The binder covers a surface of the Emticicia cell division protein ZapA that runs from a pair of strands, across a hydrophobic patch, and out along an increasingly polar helix. The binder's long third helix lies against the patch and the target helix, while the loop after it meets a strand edge. Structures and outcomes here are all computed, with binding predicted from a model's assessment of the interface rather than measured.

Target sequence: MADNEKIEINLTVLRRVVTLKVQPELEPYFRKANALVNQRLSFYINNNKDAMMDFLDFLIIIAIEGIVENQKNQDKYLLLQEDLDKRLEELSNRLSLN

Starting minibinder, 94 residues: SDAEDAKKLADFAAAGAKRLAEFLKKAEAGKYDSDDLQDLLDDVQDRQDAVDLGGNRRAKRTLNTLSLIVFVLAFIIAVVYAPTEEEAKKKKKS

Co-folded model of the target and the binder:
């Protein structure tokens, strides 16, 4: 039943095609992520012409960069949640005190 | 407790690593298809959704990061062993 709601998309990374089924509302996110990966690959390939690194090395670097950015965003979200919690606790205390 | 949450995270990571190893083995043998990748990604999502960390926001952040790592590694394996555009076109003609 969940599979009936998904659509099949093809994502191309360099010359390779990965096929997967995604929820339709997520397709724009997958396509945007795929485009960013290809943009970063092209950048690294064009700027590292000495052949000491291959596309797998660049793909791993891009993956690490994405994970790092995700962690930075999660840190910001956690700090925002903690600040909101403190403000709500302060309000709750004021309402319970005489 | 923190100890209980840490064990849940360790168990999630271990299960993810096992599934990745199984997928990699199949991909190395040239036998993975889109259903295999989909099954792996769905399993990771289902396991992530099933982990109950209550209100432990730090553990939830760690779970999210672990899930992302498994997802990214699965996709890297899928890319490395995926057919080229030319190979994919030839399969459609046959």
């Amino acid at each position: 039943m969940a599979d009936n709601e998904k659509i099949e998309i093809n994502l191309t990374v360099l010359r390779r095609v990965v096929t997967l089924k995604v929820q339709p509302e997520l397709e724009p996110y997958f396509r945007k992520a795929n485009a960013l990966v290809n943009q970063r690959l092209s950048f690294y390939i064009n700027n590292n012409k000495d052949a000491m690194m291959d596309f797998l090395d660049f793909l791993i670097i891009i993956a690490i960069e994405g994970i790092v950015e995700n962690q930075k965003n999660q840190d910001k979200y956690l700090l925002l949640q903690e600040d909101l919690d403190k403000r709500l606790e302060e309000l709750s205390n004021r309402l319970s005190l005489n | 407790s923190d100890a209980e949450d840490a064990k849940k995270l360790a168990d999630f990571a271990a299960a993810g690593a096992k599934r990745l190893a199984e997928f990699l083995k199949k991909a190395e043998a040239g036998k993975y298809d889109s259903d295999d990748l989909q099954d792996l990604l769905d399993d990771v999502q289902d396991r992530q959704d099933a982990v109950d960390l209550g209100g432990n926001r730090r553990a939830k952040r760690t779970l999210n990061t672990l899930s992302l790592i498994v997802f990214v590694l699965a996709f890297i394996i899928a890319v490395v062993y995926a057919p080229t555009e030319e190979e994919a076109k030839k399969k459609k003609k046959s």

Each step makes one or more replacements in the baseline, the best design up to that point, and is judged against it.

Thr84→Asp leaves predicted binding essentially unchanged. This binder loop residue only grazes the target's Arg15, Arg16 and Val17, and aspartate stays at the fringe of the arginines without forming a salt bridge. Binder Glu85 loses its packing on Thr12 and Val17 at no evident cost. Thr84 stays.

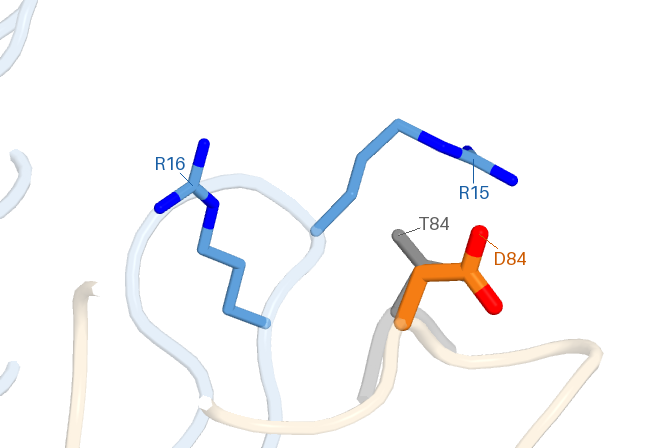
Thr84→Asp beside target Arg15 and Arg16, with the old side chain gray, the new one orange and target residues blue. Each close-up shows one of several predicted models, with close polar atoms joined by dashes; a bond that most other predictions lack is treated as absent in the text.

Gln38→Ala + Ala82→Trp makes a far poorer predicted binder. In the baseline, Gln38 on the second helix packs against target Lys21 and hydrogen-bonds to its backbone, while Ala82 in the loop makes a backbone hydrogen bond with target Arg16. The variant cannot be placed reliably on the target. Removing the amide or crowding the strand could each be responsible, and both replacements are dropped.

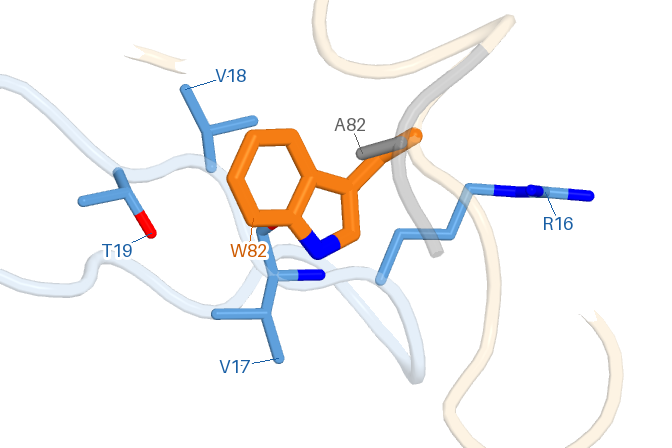
Ala82→Trp, with the variant laid onto the earlier design's pose, near target Arg16, Val17, Val18 and Thr19.

With Phe23→Leu, predicted affinity rises. Neither side chain at this first-helix position keeps contact with the target, so the effect is presumably indirect, perhaps through how the binder's helices settle together. Elsewhere, binder Arg61 gains packing on Leu78, Thr65 a hydrogen bond to Gln71, and Ala82 packing on Val18, while Ser34 leaves Thr19 and Val79 leaves Val18. Leu23 enters the baseline.

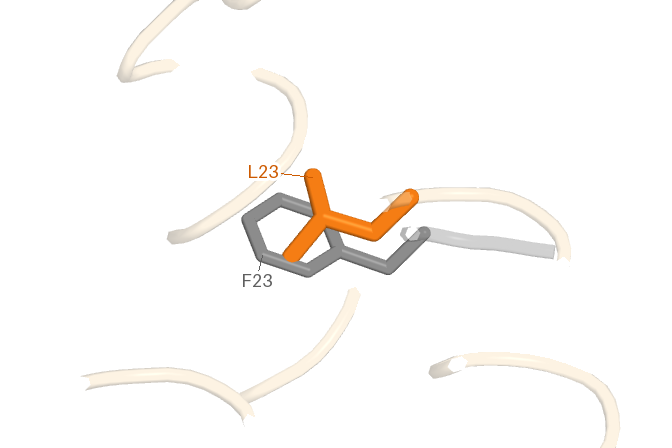
Phe23→Leu, with no target residue close enough to be drawn.

The predicted effect of Ile76→Val + Ala78→Val is strongly negative. Both sit on the third helix, where Ile76 rests on target Leu59 and Ala78 on target Val18. No dependable complex emerges for the variant. Shortening the isoleucine may leave a gap, and a branched valine may be too wide for the alanine's place, but the two effects cannot be separated. Neither is kept.

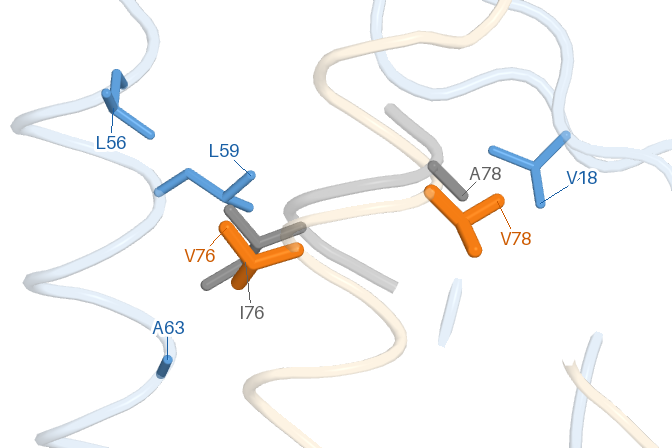
Ile76→Val + Ala78→Val among target Val18, Leu56, Leu59 and Ala63.

Leu68→Glu is predicted to weaken binding. Midway along the third helix, the leucine packs on target Asn70. Glutamate touches both Ile67 and Asn70 and hydrogen-bonds to the latter, while binder Arg61 loses Leu78 and Ala88 loses Val17. The new bond probably does not repay the cost of taking a carboxylate out of water in place of a nonpolar group. Leu68 remains.

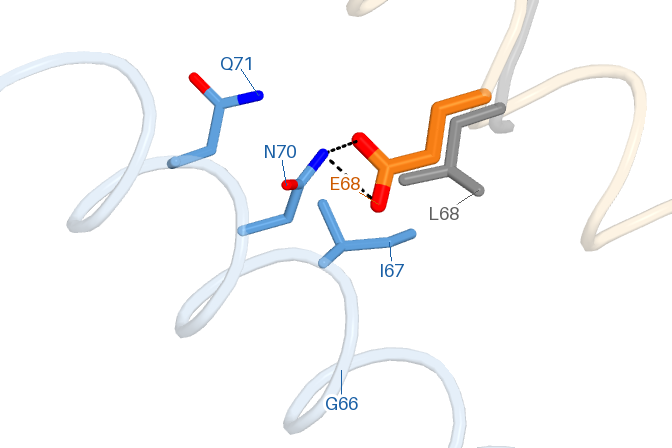
Leu68→Glu facing target Gly66, Ile67, Asn70 and Gln71.

After Ala82→Tyr, predicted affinity falls sharply. The alanine combines its backbone hydrogen bond to target Arg16 with packing on Val18, and the tyrosine variant has no trustworthy bound arrangement. The loop likely lies too close to the strand to admit a ring. Tryptophan could therefore have been enough to cause the earlier loss, leaving the importance of Gln38 open. Ala82 is retained.

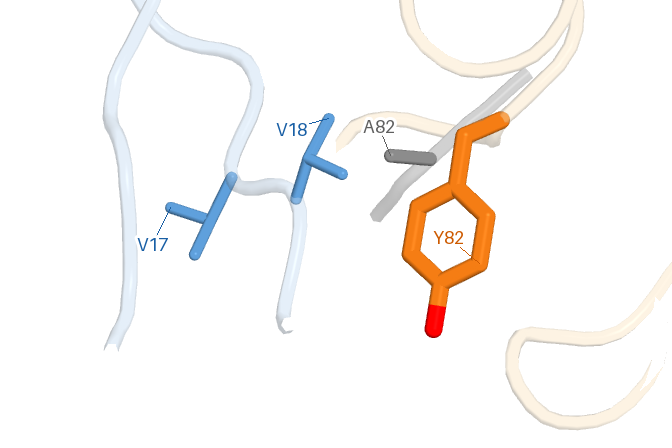
Ala82→Tyr next to target Val17 and Val18.

Asp42→Asn is about level with the baseline by the score. The aspartate, on the second helix, forms a salt bridge with target Lys6, which the neutral amide only brushes. Binder Arg61 also slips off Leu78. The ion pair appears to contribute little, as is common where water competes for both charges. The baseline keeps Asp42.

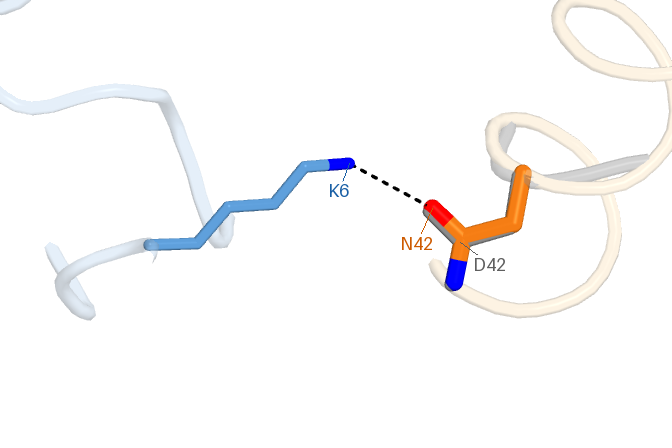
Asp42→Asn beside target Lys6.

Arg61→Lys + Val80→Phe gives a better predicted binder. The replacements lie toward opposite ends of the third helix. Lys61 keeps the arginine's packing on target Gln74 and salt bridge with Asp75, loses Leu78, and adds a hydrogen bond to Gln71. Where Val80 hardly reached Arg16 and Leu56, phenylalanine packs on Leu56 and Leu59, and neighbouring binder Val79 trades Leu59 for Leu14. Covering more of the hydrophobic patch is a plausible benefit, though neither replacement can take the credit alone. Both are carried forward.

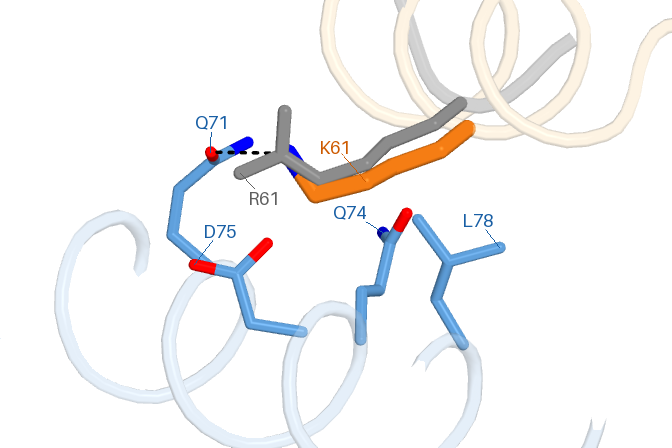
Arg61→Lys among target Gln71, Gln74, Asp75 and Leu78.

Lys61→Arg + Ile69→Tyr is far inferior by the score. Arginine preserves the contacts with target Gln74 and Asp75 but gives up the hydrogen bond to Gln71. Further along the helix, tyrosine packs on target Ile67, which the isoleucine only skimmed, and binder Thr65 stops packing on Gln71. The ring may disturb how the helices meet, but these modest changes do not explain so large a loss or assign it to one replacement. Both are set aside.

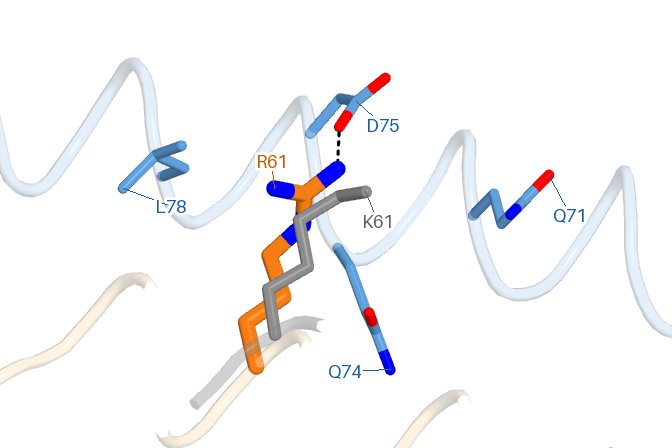
Lys61→Arg near target Gln71, Gln74, Asp75 and Leu78.

For Thr65→Gln, the predicted effect is negative. The third-helix threonine both packs on target Gln71 and hydrogen-bonds to it, whereas glutamine keeps only the packing. A short hydroxyl side chain seems to match this spacing better than a long, flexible amide, so Thr65 stays.

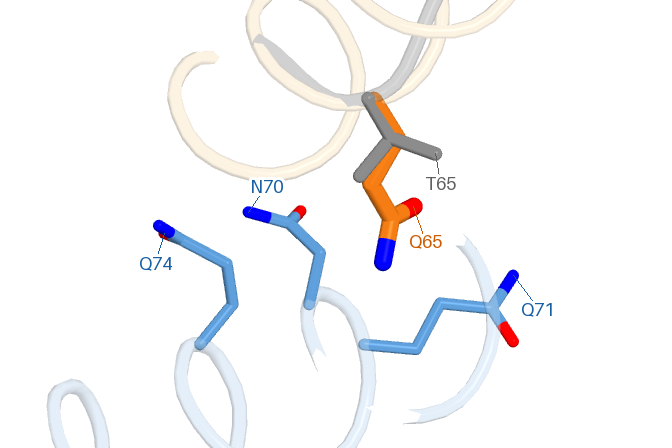
Thr65→Gln opposite target Asn70, Gln71 and Gln74.

Lys61→Leu is predicted to strengthen binding. The salt bridge with target Asp75 and the hydrogen bond to Gln71 disappear, as does binder Thr65's packing on Gln71. In exchange, Leu61 packs on Leu78 as well as Gln74, and its backbone hydrogen-bonds to Gln74. Either the nonpolar contact or a closer approach without the long charged side chain might account for the gain. Leu61 joins the baseline.

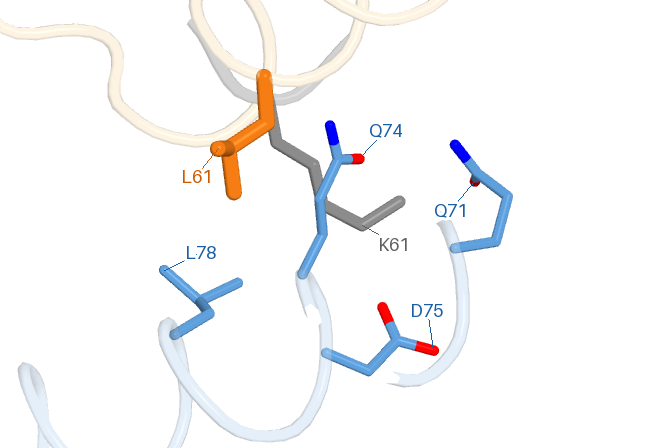
Lys61→Leu against target Gln71, Gln74, Asp75 and Leu78.

Pro83→Tyr produces a much poorer predicted binder. The proline's backbone hydrogen-bonds to that of target Val17, while tyrosine only hovers near Arg15, Arg16 and Val17. The change spreads to the hydrophobic patch: binder Phe80 loses Phe55 and Leu59, and Val79 exchanges Leu14 for Phe55 and a backbone hydrogen bond to Arg16. Proline's constrained ring probably holds the loop in a shape that suits the strand edge, and it is kept.

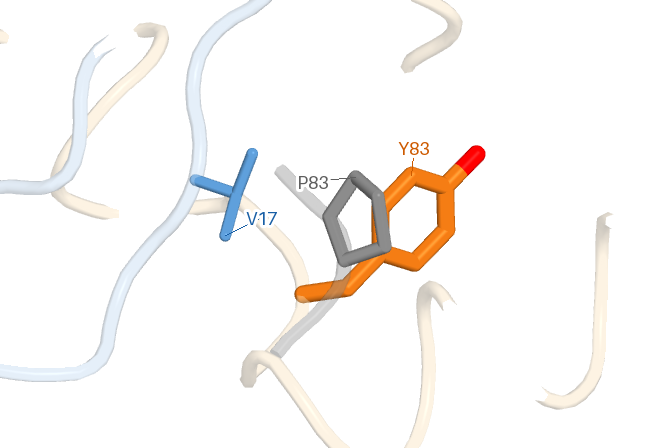
Pro83→Tyr alongside target Val17.

Asp42→Met has a roughly neutral predicted effect. Methionine abandons the salt bridge with target Lys6 and leans on Asp3 instead. Together with the asparagine result, this suggests that the position is tolerant and its charge dispensable. With nothing gained, Asp42 remains.

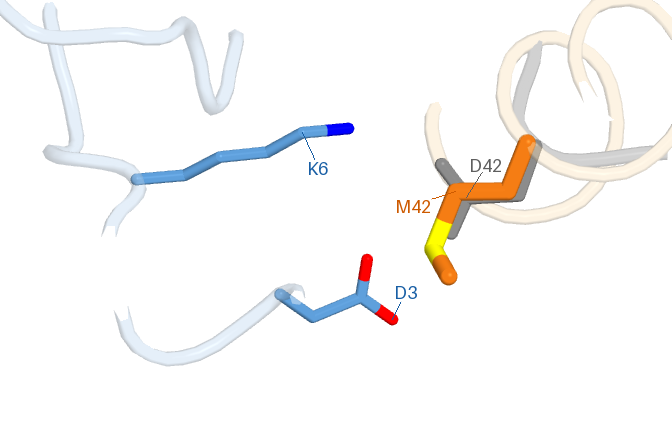
Asp42→Met near target Asp3 and Lys6.

With Leu61→Ser, predicted affinity holds about steady. Serine hydrogen-bonds to target Gln74 but lacks the leucine's packing on Gln74 and Leu78, and binder Arg57 also loses Leu78. That argues against nonpolar packing as the main source of leucine's advantage over lysine. The baseline keeps Leu61.

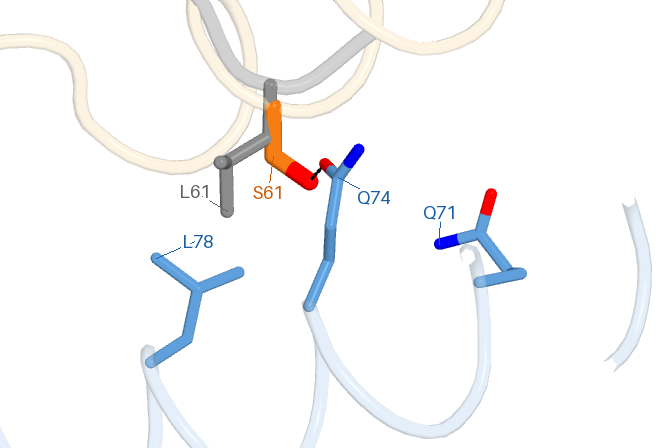
Leu61→Ser with target Gln71, Gln74 and Leu78.

Leu61→Gly makes a comparable predicted binder. The side-chain packing is gone, yet the backbone hydrogen bond to target Gln74 survives. Leucine, serine and glycine are all uncharged and all allow a hydrogen bond to Gln74, which may matter more here than bulk. Leu61 again stays.

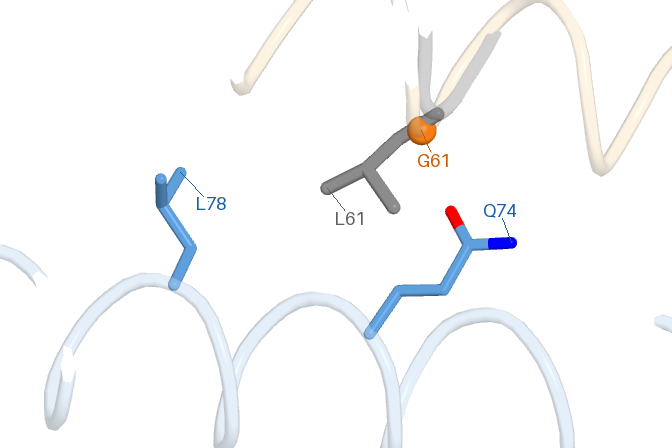
Leu61→Gly opposite target Gln74 and Leu78.

Leu61→Arg is inferior by the score. Arginine restores the salt bridge with target Asp75 and packs on Gln74, but loses Leu78 and the backbone hydrogen bond to Gln74. Farther away, binder Phe80 loses Phe55. Both long, positively charged residues thus trail leucine despite pairing with Asp75, possibly because that pairing holds the helix in a less favorable position. Arginine is not adopted.

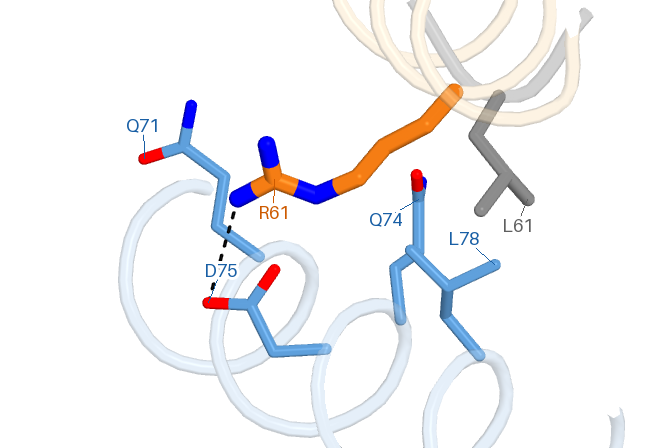
Leu61→Arg among target Gln71, Gln74, Asp75 and Leu78.

Ala78→Leu is predicted to weaken binding greatly. The alanine's methyl group packs on target Val18, yet the larger leucine makes only glancing contact. Binder Phe80 comes off Phe55 and Leu59, Val79 moves onto them from Leu14, and Ser34 regains Thr19. This looks like a helix shifting to accommodate a side chain that does not fit, and crowding could also have contributed when valine was placed here. Ala78 is retained.

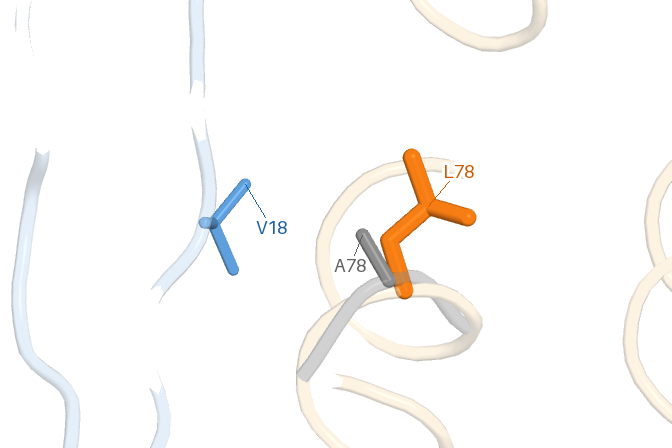
Ala78→Leu beside target Val18.

Under Leu68→Gln, predicted affinity falls. Leucine in this baseline packs on target Ile67 and Asn70, and glutamine swaps that packing for a hydrogen bond to Asn70. Since glutamate also fares worse, charge alone is an unlikely explanation, and the site appears to prefer a nonpolar side chain. Leu68 stays.

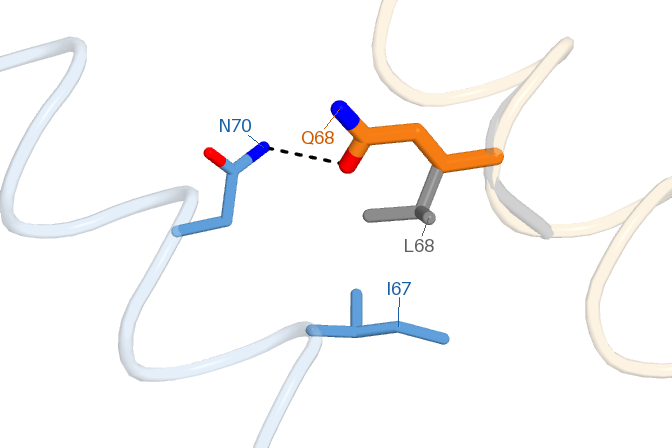
Leu68→Gln facing target Ile67 and Asn70.

The best design overall carries Phe23→Leu + Arg61→Leu + Val80→Phe. It is a far better predicted binder than the starting design, and its interface is modelled with confidence.

Final sequence: SDAEDAKKLADFAAAGAKRLAELLKKAEAGKYDSDDLQDLLDDVQDRQDAVDLGGNRRAKLTLNTLSLIVFVLAFIIAVFYAPTEEEAKKKKKS

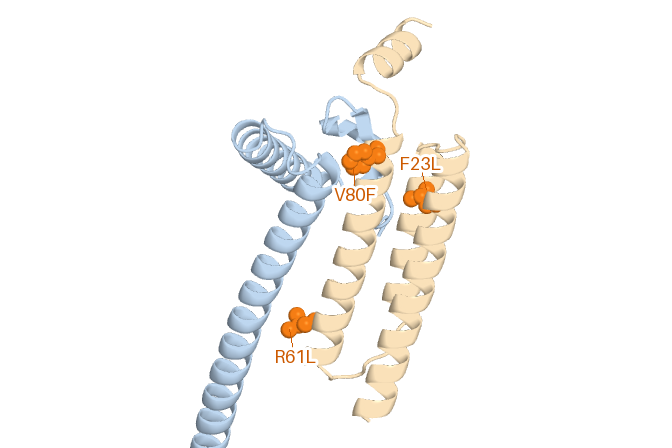
The whole final complex, with the target pale blue, the binder pale orange and side chains that differ from the start as orange spheres.

The predictions favor a binder that covers ZapA's hydrophobic patch with closely fitted nonpolar side chains. Binder Phe80 lies on Leu14, Phe55, Leu56 and Leu59, supported by Ile76 on Leu59 and Val79 on Val13 and Leu14, although its benefit is seen only alongside another replacement. Binder Phe71 on Phe30, Val72 on Ala63, and Phe75 on Leu11, Val13 and Val18 complete this surface but are untested. Away from the interface, leucine is favored over phenylalanine at binder position 23.

At the strand edge, the predictions favor small side chains and a preserved backbone path. Binder Ala78 and Ala82 fit against Val18, and Ala82, Pro83 and Glu85 make backbone hydrogen bonds with Arg16, Val17 and Arg15 respectively. Every variant with added bulk at 78, 82 or 83 is a much poorer predicted binder.

Along the target helix, they favor nonpolar Leu68 against Ile67 and Asn70, the short hydroxyl of Thr65 toward Gln71 and Gln74, and an uncharged residue at 61 that permits a hydrogen bond to Gln74. The choices to avoid are glutamate or glutamine at 68, glutamine at 65, and lysine or arginine at 61. Binder positions 42 and 84 tolerate the replacements tried, and salt bridges to target Lys6 or Asp75 offer no evident predicted advantage.